Biochemist: The target is the bacterial molybdopterin synthase catalytic subunit.

Target sequence: MTEPVRIQAADFSQDEEIRALKASSKRMGGIATFLGCARDFSEGRSVSEISFDAYGSMALAEMNKLRSEAIERFKLLDARIVHRIGTVKGGDNIVFIAAGAEHRAAAFDGCRWMIDELKQRVPIWKKEITPQGDSWVTPHP

Starting binder: NSKKKFNKLLDEYKKIAKNQVKLYKKIMKDGDGKDFLKSKSFRSYLKFMLKYYKEIRDELEEEEDDDDDDDEELEELIDKMEELIEVIEEILQ

Predicted structure:
Amino acid sequence: MTEPVRIQAADFSQDEEIRALKASSKRMGGIATFLGCARDFSEGRSVSEISFDAYGSMALAEMNKLRSEAIERFKLLDARIVHRIGTVKGGDNIVFIAAGAEHRAAAFDGCRWMIDELKQRVPIWKKEITPQGDSWVTPHP
Amino acid sequence: NSKKKFNKLLDEYKKIAKNQVKLYKKIMKDGDGKDFLKSKSFRSYLKFMLKYYKEIRDELEEEEDDDDDDDEELEELIDKMEELIEVIEEILQ
């Protein structure tokens, strides 16, 4: 059974993540998920690859704290978070978040909250690689 | 065009600036954080972001008018942008 929070270069399986989540409790009436995917086009440019850098030990610690806060705040039964690092291509998985709760409202709210907080708090940075050169992705409203 | 849209944008940028300052300060205090901040890749990122934040600050200052009662929210954001710029400049020293 994989750890519920991971930062890794290797791809992940959504089916395995959901299976692991369901194994933690039979009281889940709803599971909400977010799958972040690499796009091959951004801001008018073709994007051949996306590179993710992280301050790894702090990123992992922040993601674990984020999961614990989400479980407490939204009364989730469980949650799982995995984010990739290194280089991915268009269409590849980037990040998966799953939230399990007794009822669907908490699951949706917790899942949405976790991805929003991850993008603001976790030291993971994104660079887009194009035929014309590399460009860092800015935080944007 | 509406003042409501403008104030919403100010709030969003203020949140971004606060979170970025907090993140950089947290990294600086962490055990390996200074070594990470010195990496070639991250210094490249910080130089790019410094230019980006300075452009935003300059645009906000062009919107500011000494006689405008609405300047309080704008001035607060400008102050936050200056704090963020200073933190990044300190790291890049």
């Amino acid at each position: 059974m994989t750890e519920p929070v991971r930062i890794q270069a290797a791809d992940f399986s959504q089916d395995e993540e959901i299976r692991a989540l369901k194994a933690s409790s039979k009281r889940m009436g709803g599971i909400a998920t977010f799958l972040g995917c690499a796009r091959d086009f951004s801001e008018g440019r073709s994007v051949s690859e996306i590179s993710f850098d992280a301050y790894g030990s702090m990123a992992l610690a922040e993601m674990n704290k984020l999961r614990s806060e989400a479980i407490e705040r939204f009364k989730l039964l469980d949650a799982r978070i995995v984010h990739r690092i290194g280089t991915v291509k268009g269409g590849d998985n980037i990040v998966f978040i799953a939230a399990g709760a007794e009822h669907r409202a908490a699951a949706f709210d917790g899942c949405r909250w976790m991805i929003d907080e991850l993008k603001q708090r976790v030291p993971i940075w994104k660079k887009e690689i194009t035929p014309q050169g590399d460009s860092w992705v800015t935080p944007h409203p | 065009n509406s003042k409501k849209k403008f104030n919403k944008l100010l709030d969003e940028y203020k949140k971004i600036a606060k979170n970025q300052v907090k993140l950089y300060k947290k990294i600086m205090k962490d055990g390996d954080g200074k070594d990470f901040l010195k990496s070639k890749s991250f210094r490249s990122y910080l130089k790019f972001m410094l230019k980006y934040y300075k452009e935003i600050r300059d645009e906000l200052e062009e919107e500011e008018d000494d006689d405008d009662d609405d300047d309080e929210e704008l001035e607060e954001l400008i102050d936050k942008m200056e704090e963020l710029i200073e933190v990044i400049e300190e790291i890049l020293q």

The structures are modeled, so every effect on binding is a prediction rather than a measurement. What happens when the binder takes Y13W and M49A?

Structural biologist: That mutant is predicted to boost binding and becomes the running best. Y13, in the binder's first helix, rests on target P141, while the larger W13 covers H140 too. In the third helix, A49 gives up methionine's contacts with target T138 and P139. The broader ring plausibly helps, though the two swaps can't be separated.

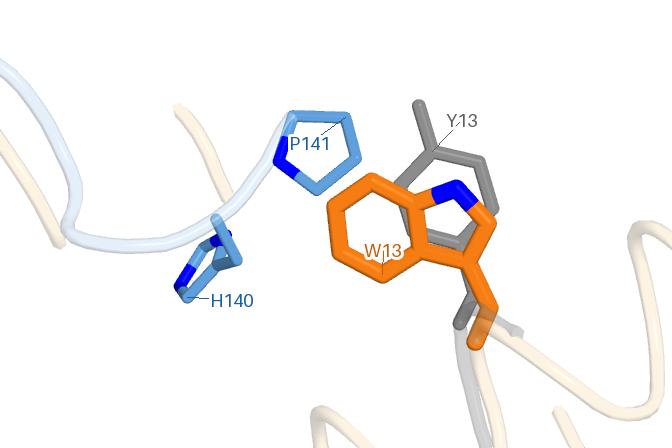
Binder Y13W beside target H140 and P141, with the old side chain gray, the new one orange and target residues blue. These views use one predicted model apiece and draw its polar contacts as dashes; the description keeps to bonds found in a majority of the models.

Biochemist: What about I16M with K26R?

Structural biologist: Computed binding goes down, so neither is kept. In the first helix, I16 lies against target H140 and P141, whereas M16 meets only P139. R26 preserves the salt bridge to target E62 but leaves M58. Binder Y52 and Y53 also lose hydrogen bonds to the target's tail, which may have settled less well around the flexible methionine.

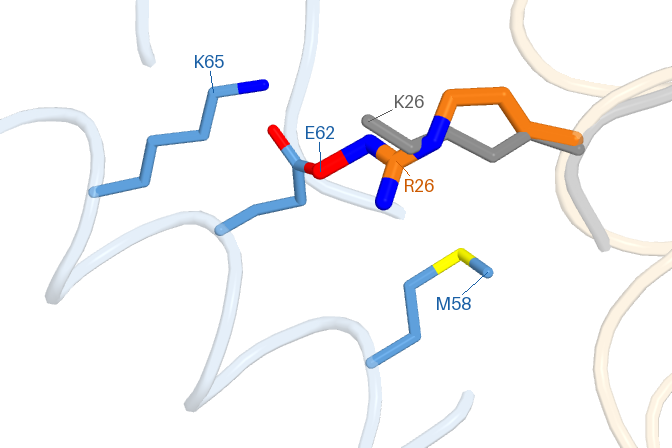
Binder K26R with target M58, E62 and K65.

Biochemist: And K26Y together with F42M?

Structural biologist: The calculation shows little difference, and the running best stands. Y26 stays against target M58, trades the E62 salt bridge for a hydrogen bond, and removes a positive charge near target K65. M42, in the third helix, leans on target W125 as phenylalanine does. Both replacements seem to do comparable jobs.

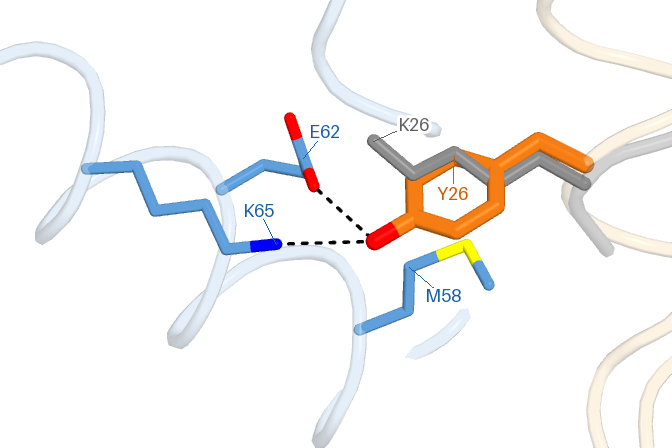
Binder K26Y near target M58, E62 and K65.

Biochemist: How do Y45W and Y52L fare in the third helix?

Structural biologist: They are disfavored by the calculation and dropped. W45 extends beyond target W125 and W136 to T138 and P139. L52 still meets target T138, but loses tyrosine's packing on P141 and its hydrogen bond to that backbone. Either the missing hydroxyl or the extra bulk at 45 could be responsible.

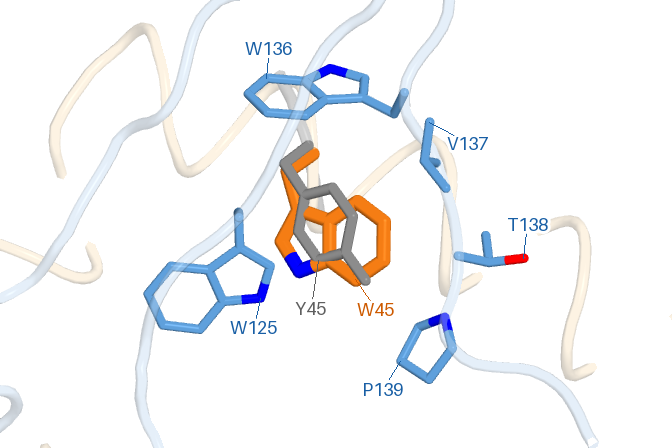
Binder Y45W with target W125, W136, V137, T138 and P139.

Biochemist: What do L23I and F48E do?

Structural biologist: This mutant is more likely to bind, by the model, and takes over as the running best. I23, in the first helix, shifts from target P123 to R121 and W125. F48 lies along target W136, V137 and T138; E48 touches only W136 but hydrogen-bonds to its backbone. An exposed strand backbone can suit a polar partner, although I23 may contribute as well.

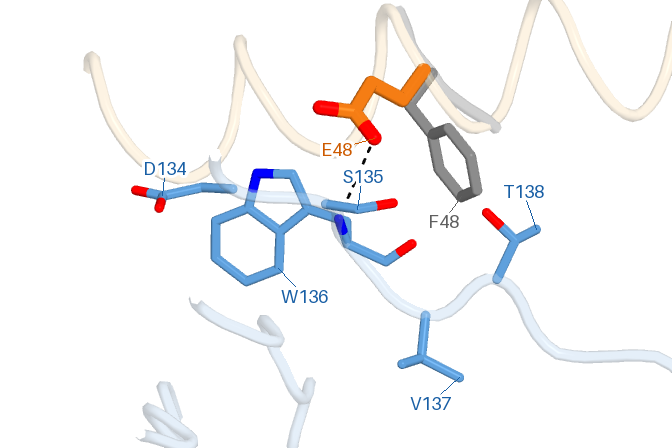
Binder F48E alongside target D134 through T138.

Biochemist: Suppose the binder then takes I16V and F36Y.

Structural biologist: Computed binding goes up, and both swaps join the running best. The smaller V16 keeps isoleucine's current contacts with target P139, H140 and P141. Y36, in the second helix, lets go of target W125 but holds A54 and Y55 and adds a hydrogen bond to D53. Offering a hydroxyl to that aspartate is a plausible source of the gain, though valine arrives with it.

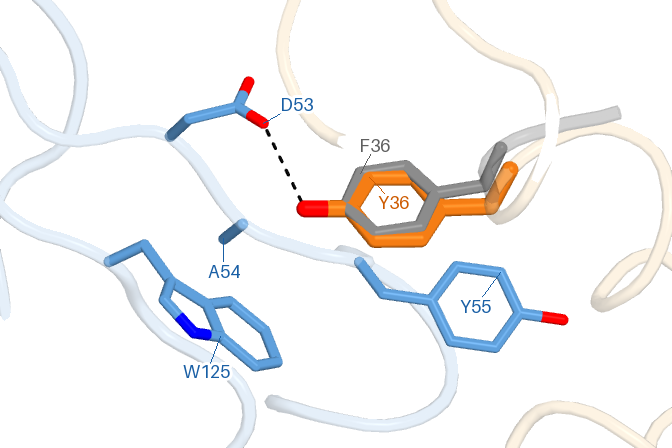
Binder F36Y with target D53, A54, Y55 and W125.

Biochemist: What comes of K22R and D32G?

Structural biologist: Predicted binding holds steady, and neither is adopted. Binder position 22 has no lasting target contact with either side chain. Position 32, at the start of the second helix, only grazes target Y55 before and after, so there is little to gain or lose.

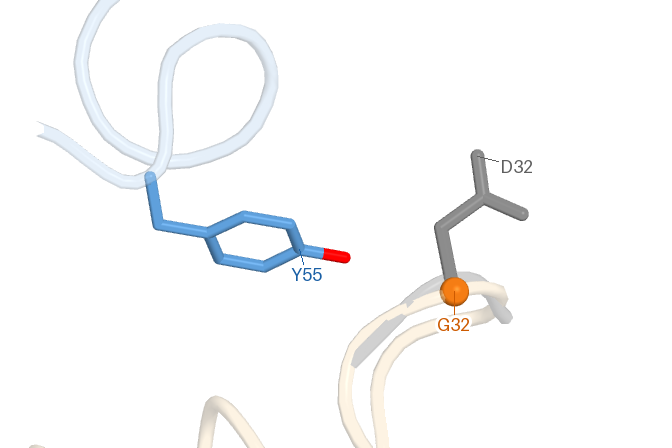
Binder D32G next to target Y55.

Biochemist: How about Y36A with A49V?

Structural biologist: The pair is predicted to diminish binding sharply and is discarded. A36 still touches target Y55, but loses A54 and the hydrogen bond to D53. V49 gains firmer contact with target T138, while binder Y45 slips off P139. Removing the ring probably leaves a gap, though valine might also disturb its neighbors.

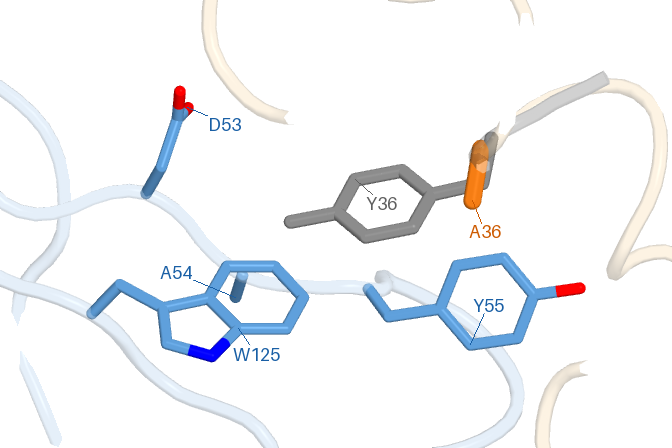
Binder Y36A with target D53, A54, Y55 and W125.

Biochemist: And K26R, now paired with D67A?

Structural biologist: The model rates it about level with the running best, which stays. R26 keeps both target M58 and the E62 salt bridge, and binder loop position 67 makes no stable target contact. Arginine's tolerance here points toward I16M as the earlier problem, although the surrounding binder has changed since.

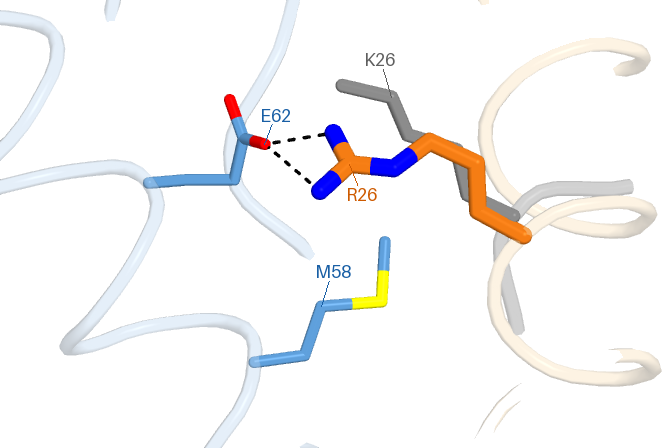
Binder K26R against target M58 and E62.

Biochemist: What is the effect of D30N and S41V?

Structural biologist: Computed binding hardly moves, so they are left behind. N30, in the loop after the first helix, still touches target Y55 but loses its hydrogen bond, while binder D32 gains one to that tyrosine. V41 presses on target D53 and W136, which serine only brushes. These small changes may cancel.

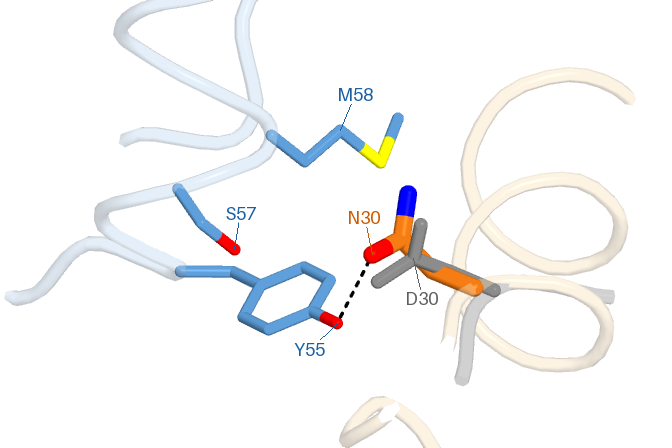
Binder D30N near target Y55, S57 and M58.

Biochemist: Where do W13I and F42V lead?

Structural biologist: That mutant is far less likely to bind, by the model, and is set aside. I13 scarcely reaches target P141 and loses H140, while V42 no longer meets target W125. Binder V16, I23 and Y45 each shed a contact too. Short branched side chains apparently can't span the distances the rings do, though each swap's share is unknown.

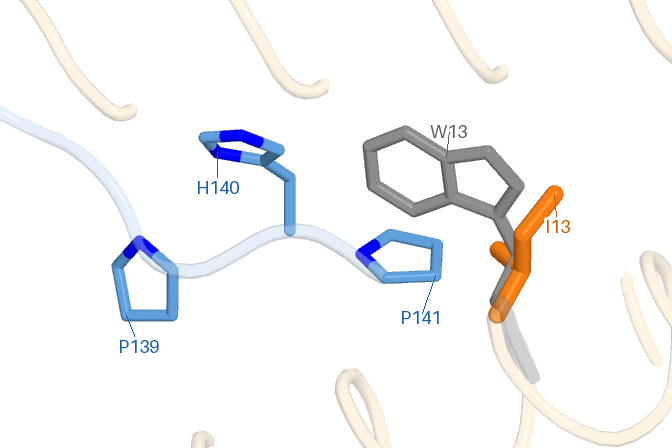
Binder W13I with target P139, H140 and P141.

Biochemist: What about Y24F and D32M?

Structural biologist: They are computed to be unfavorable and aren't kept. Binder position 24 only skims target W125 with either ring, and position 32 stays at the fringe of target Y55. A few contacts even appear elsewhere, so the contacts don't explain the decline.

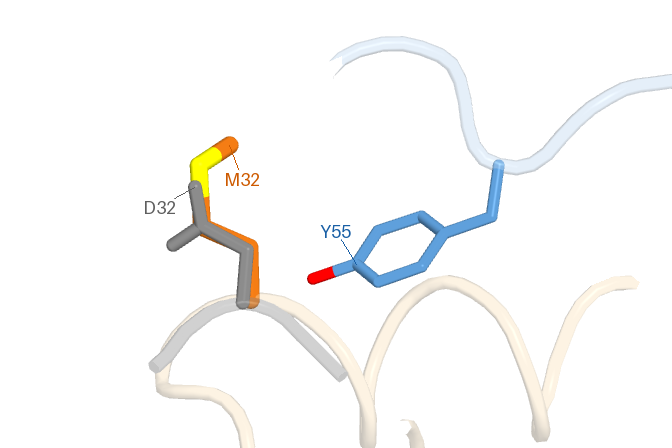
Binder D32M beside target Y55.

Biochemist: And D32A combined with Y36H?

Structural biologist: Computed binding goes down, leaving the running best in place. A32 loses a faint touch on target Y55. H36 lies against target Y55 and G56, giving up A54 and the D53 hydrogen bond, and binder D30 comes away from Y55. Since glycine is tolerated at 32, the shorter ring at 36 is the likelier cause.

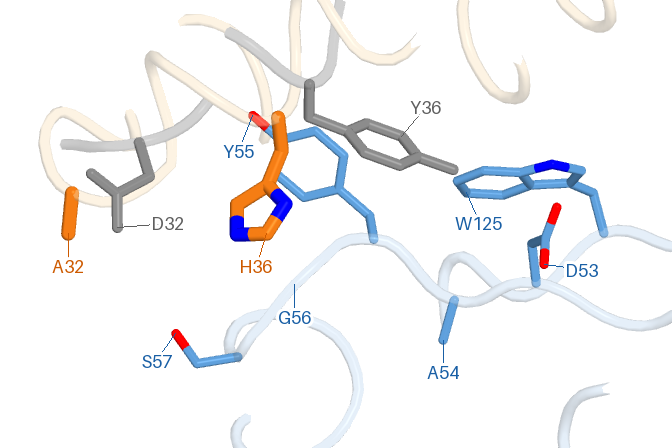
Binder Y36H and D32A with target D53 through S57 and W125.

Biochemist: How do K15T and D65A compare?

Structural biologist: The calculation is essentially indifferent, and neither carries forward. Binder K15 has only a glancing contact with target Q120, which threonine loses. Binder position 65 sits in a loop with no regular target partner. Neither charge appears to matter much.

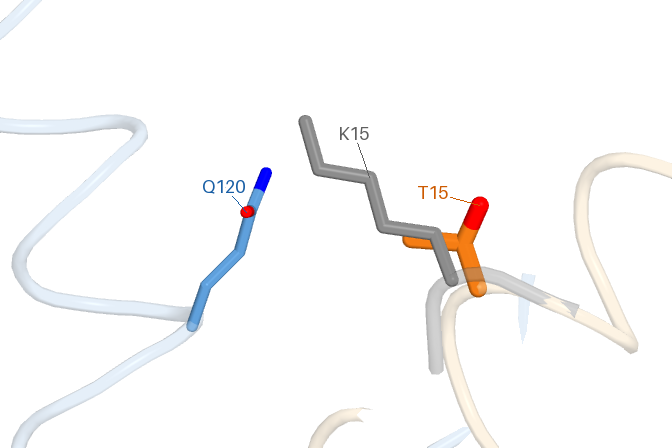
Binder K15T near target Q120.

Biochemist: What happens with V16E and E48N?

Structural biologist: The calculation strongly disfavors them, so both are dropped. E16 keeps valine's partners, target P139 through P141, but puts a charge against proline rings, which is probably costly. The shorter N48 loses the hydrogen bond to target W136's backbone. Binder S44 and Y53 also lose hydrogen bonds, to target W136 and P139, so both sites may suffer.

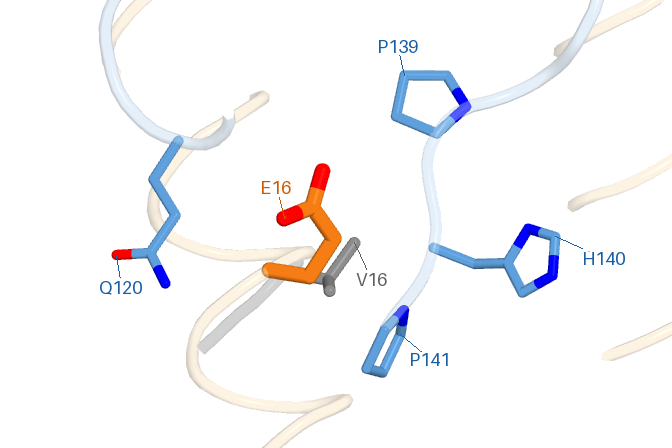
Binder V16E with target Q120, P139, H140 and P141.

Biochemist: And I27L plus Y45I?

Structural biologist: These are predicted to diminish binding and go no further. L27, in the first helix, meets target Y55 and M58 just as isoleucine does. I45 still touches target W125 and W136, but lacks tyrosine's hydrogen bond to W125 and its reach to P139. That makes position 45 the more natural suspect.

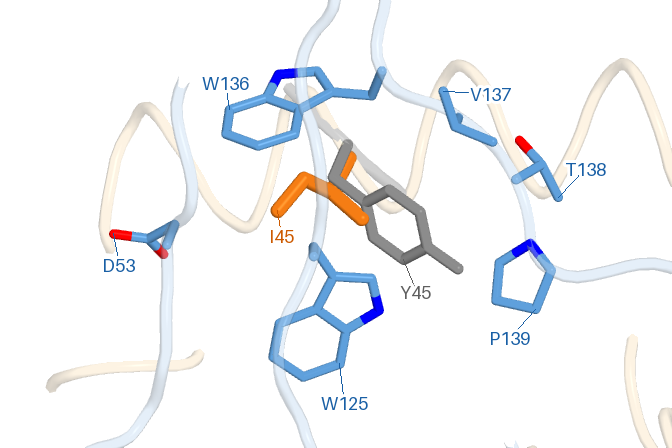
Binder Y45I with target D53, W125 and W136 through P139.

Biochemist: What if Y36F and E48F restore both starting phenylalanines?

Structural biologist: Computed binding goes down steeply, and the running best stays. F36 regains target W125 and F48 packs against T138, but the hydrogen bonds to target D53 and the W136 backbone vanish. With I23 and V16 still present, this supports the value of the two polar groups together, without ranking them.

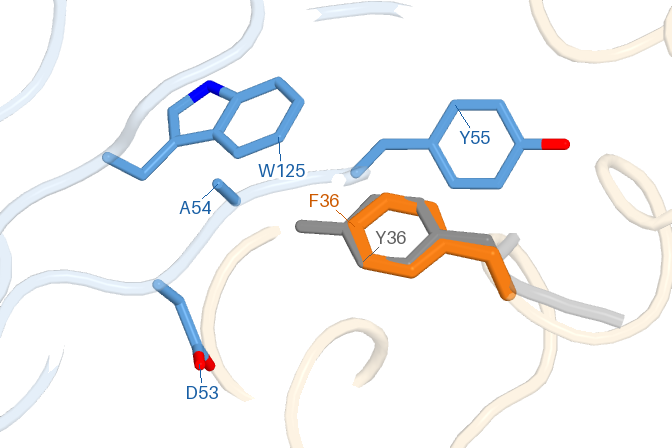
Binder Y36F with target D53, A54, Y55 and W125.

Biochemist: How does K26R do alongside E89K?

Structural biologist: Predicted binding is much the same, so they aren't retained. R26 again touches target M58 and pairs with E62, as lysine does. Position 89, in the binder's fourth helix, has no persistent target contact with either charge.

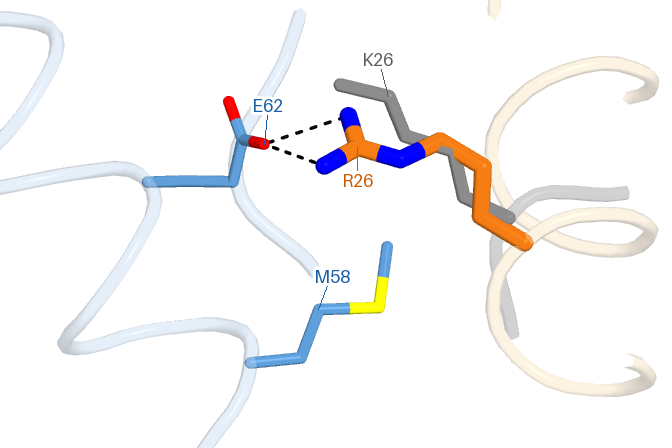
Binder K26R beside target M58 and E62.

Biochemist: And D32G with E89K?

Structural biologist: The computed effect is negligible, and the running best is unchanged. G32 forms a backbone hydrogen bond to target Y55, where aspartate makes only slight contact, but it brings no evident benefit. Binder K89 again finds no target partner.

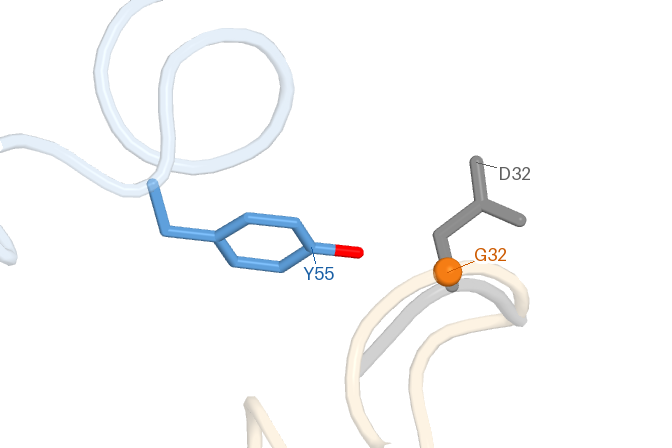
Binder D32G and target Y55.

Biochemist: Which design comes out best overall?

Structural biologist: The one carrying Y13W, I16V, L23I, F36Y, F48E and M49A. By the model it is far more likely to bind than the start, and its interface is predicted with confidence.

Final binder: NSKKKFNKLLDEWKKVAKNQVKIYKKIMKDGDGKDYLKSKSFRSYLKEALKYYKEIRDELEEEEDDDDDDDEELEELIDKMEELIEVIEEILQ

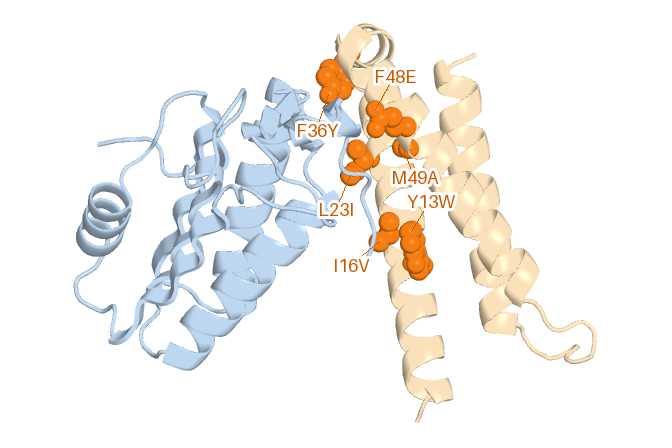
The whole final complex, with the target pale blue, the binder pale orange and side chains that differ from the start as orange spheres.

Biochemist: So what does this target want from a binder?

Structural biologist: The predictions favor nonpolar cover with a few well-placed polar groups, bearing in mind that all swaps come in pairs. Against the target's P139 to P141 tail, they favor a broad ring at binder 13 and a compact hydrophobic residue at 16, supported by Y52 and Y53. Around target W125 and W136, they favor I23, a sizable nonpolar residue at 42 and tyrosine at 45.

The preferred polar partners are binder Y36 for target D53 and binder E48 for the W136 backbone. Binder I27 and D30 cover target Y55, and position 26 accepts lysine, arginine or tyrosine opposite target E62. Binder positions 15, 22, 65, 67 and 89 appear to offer little.

The predictions argue against shrinking the rings at binder 13, 36, 42, 45 or 52, putting glutamate or methionine at 16, or trading the hydrogen bonds at 36 and 48 for nonpolar packing alone.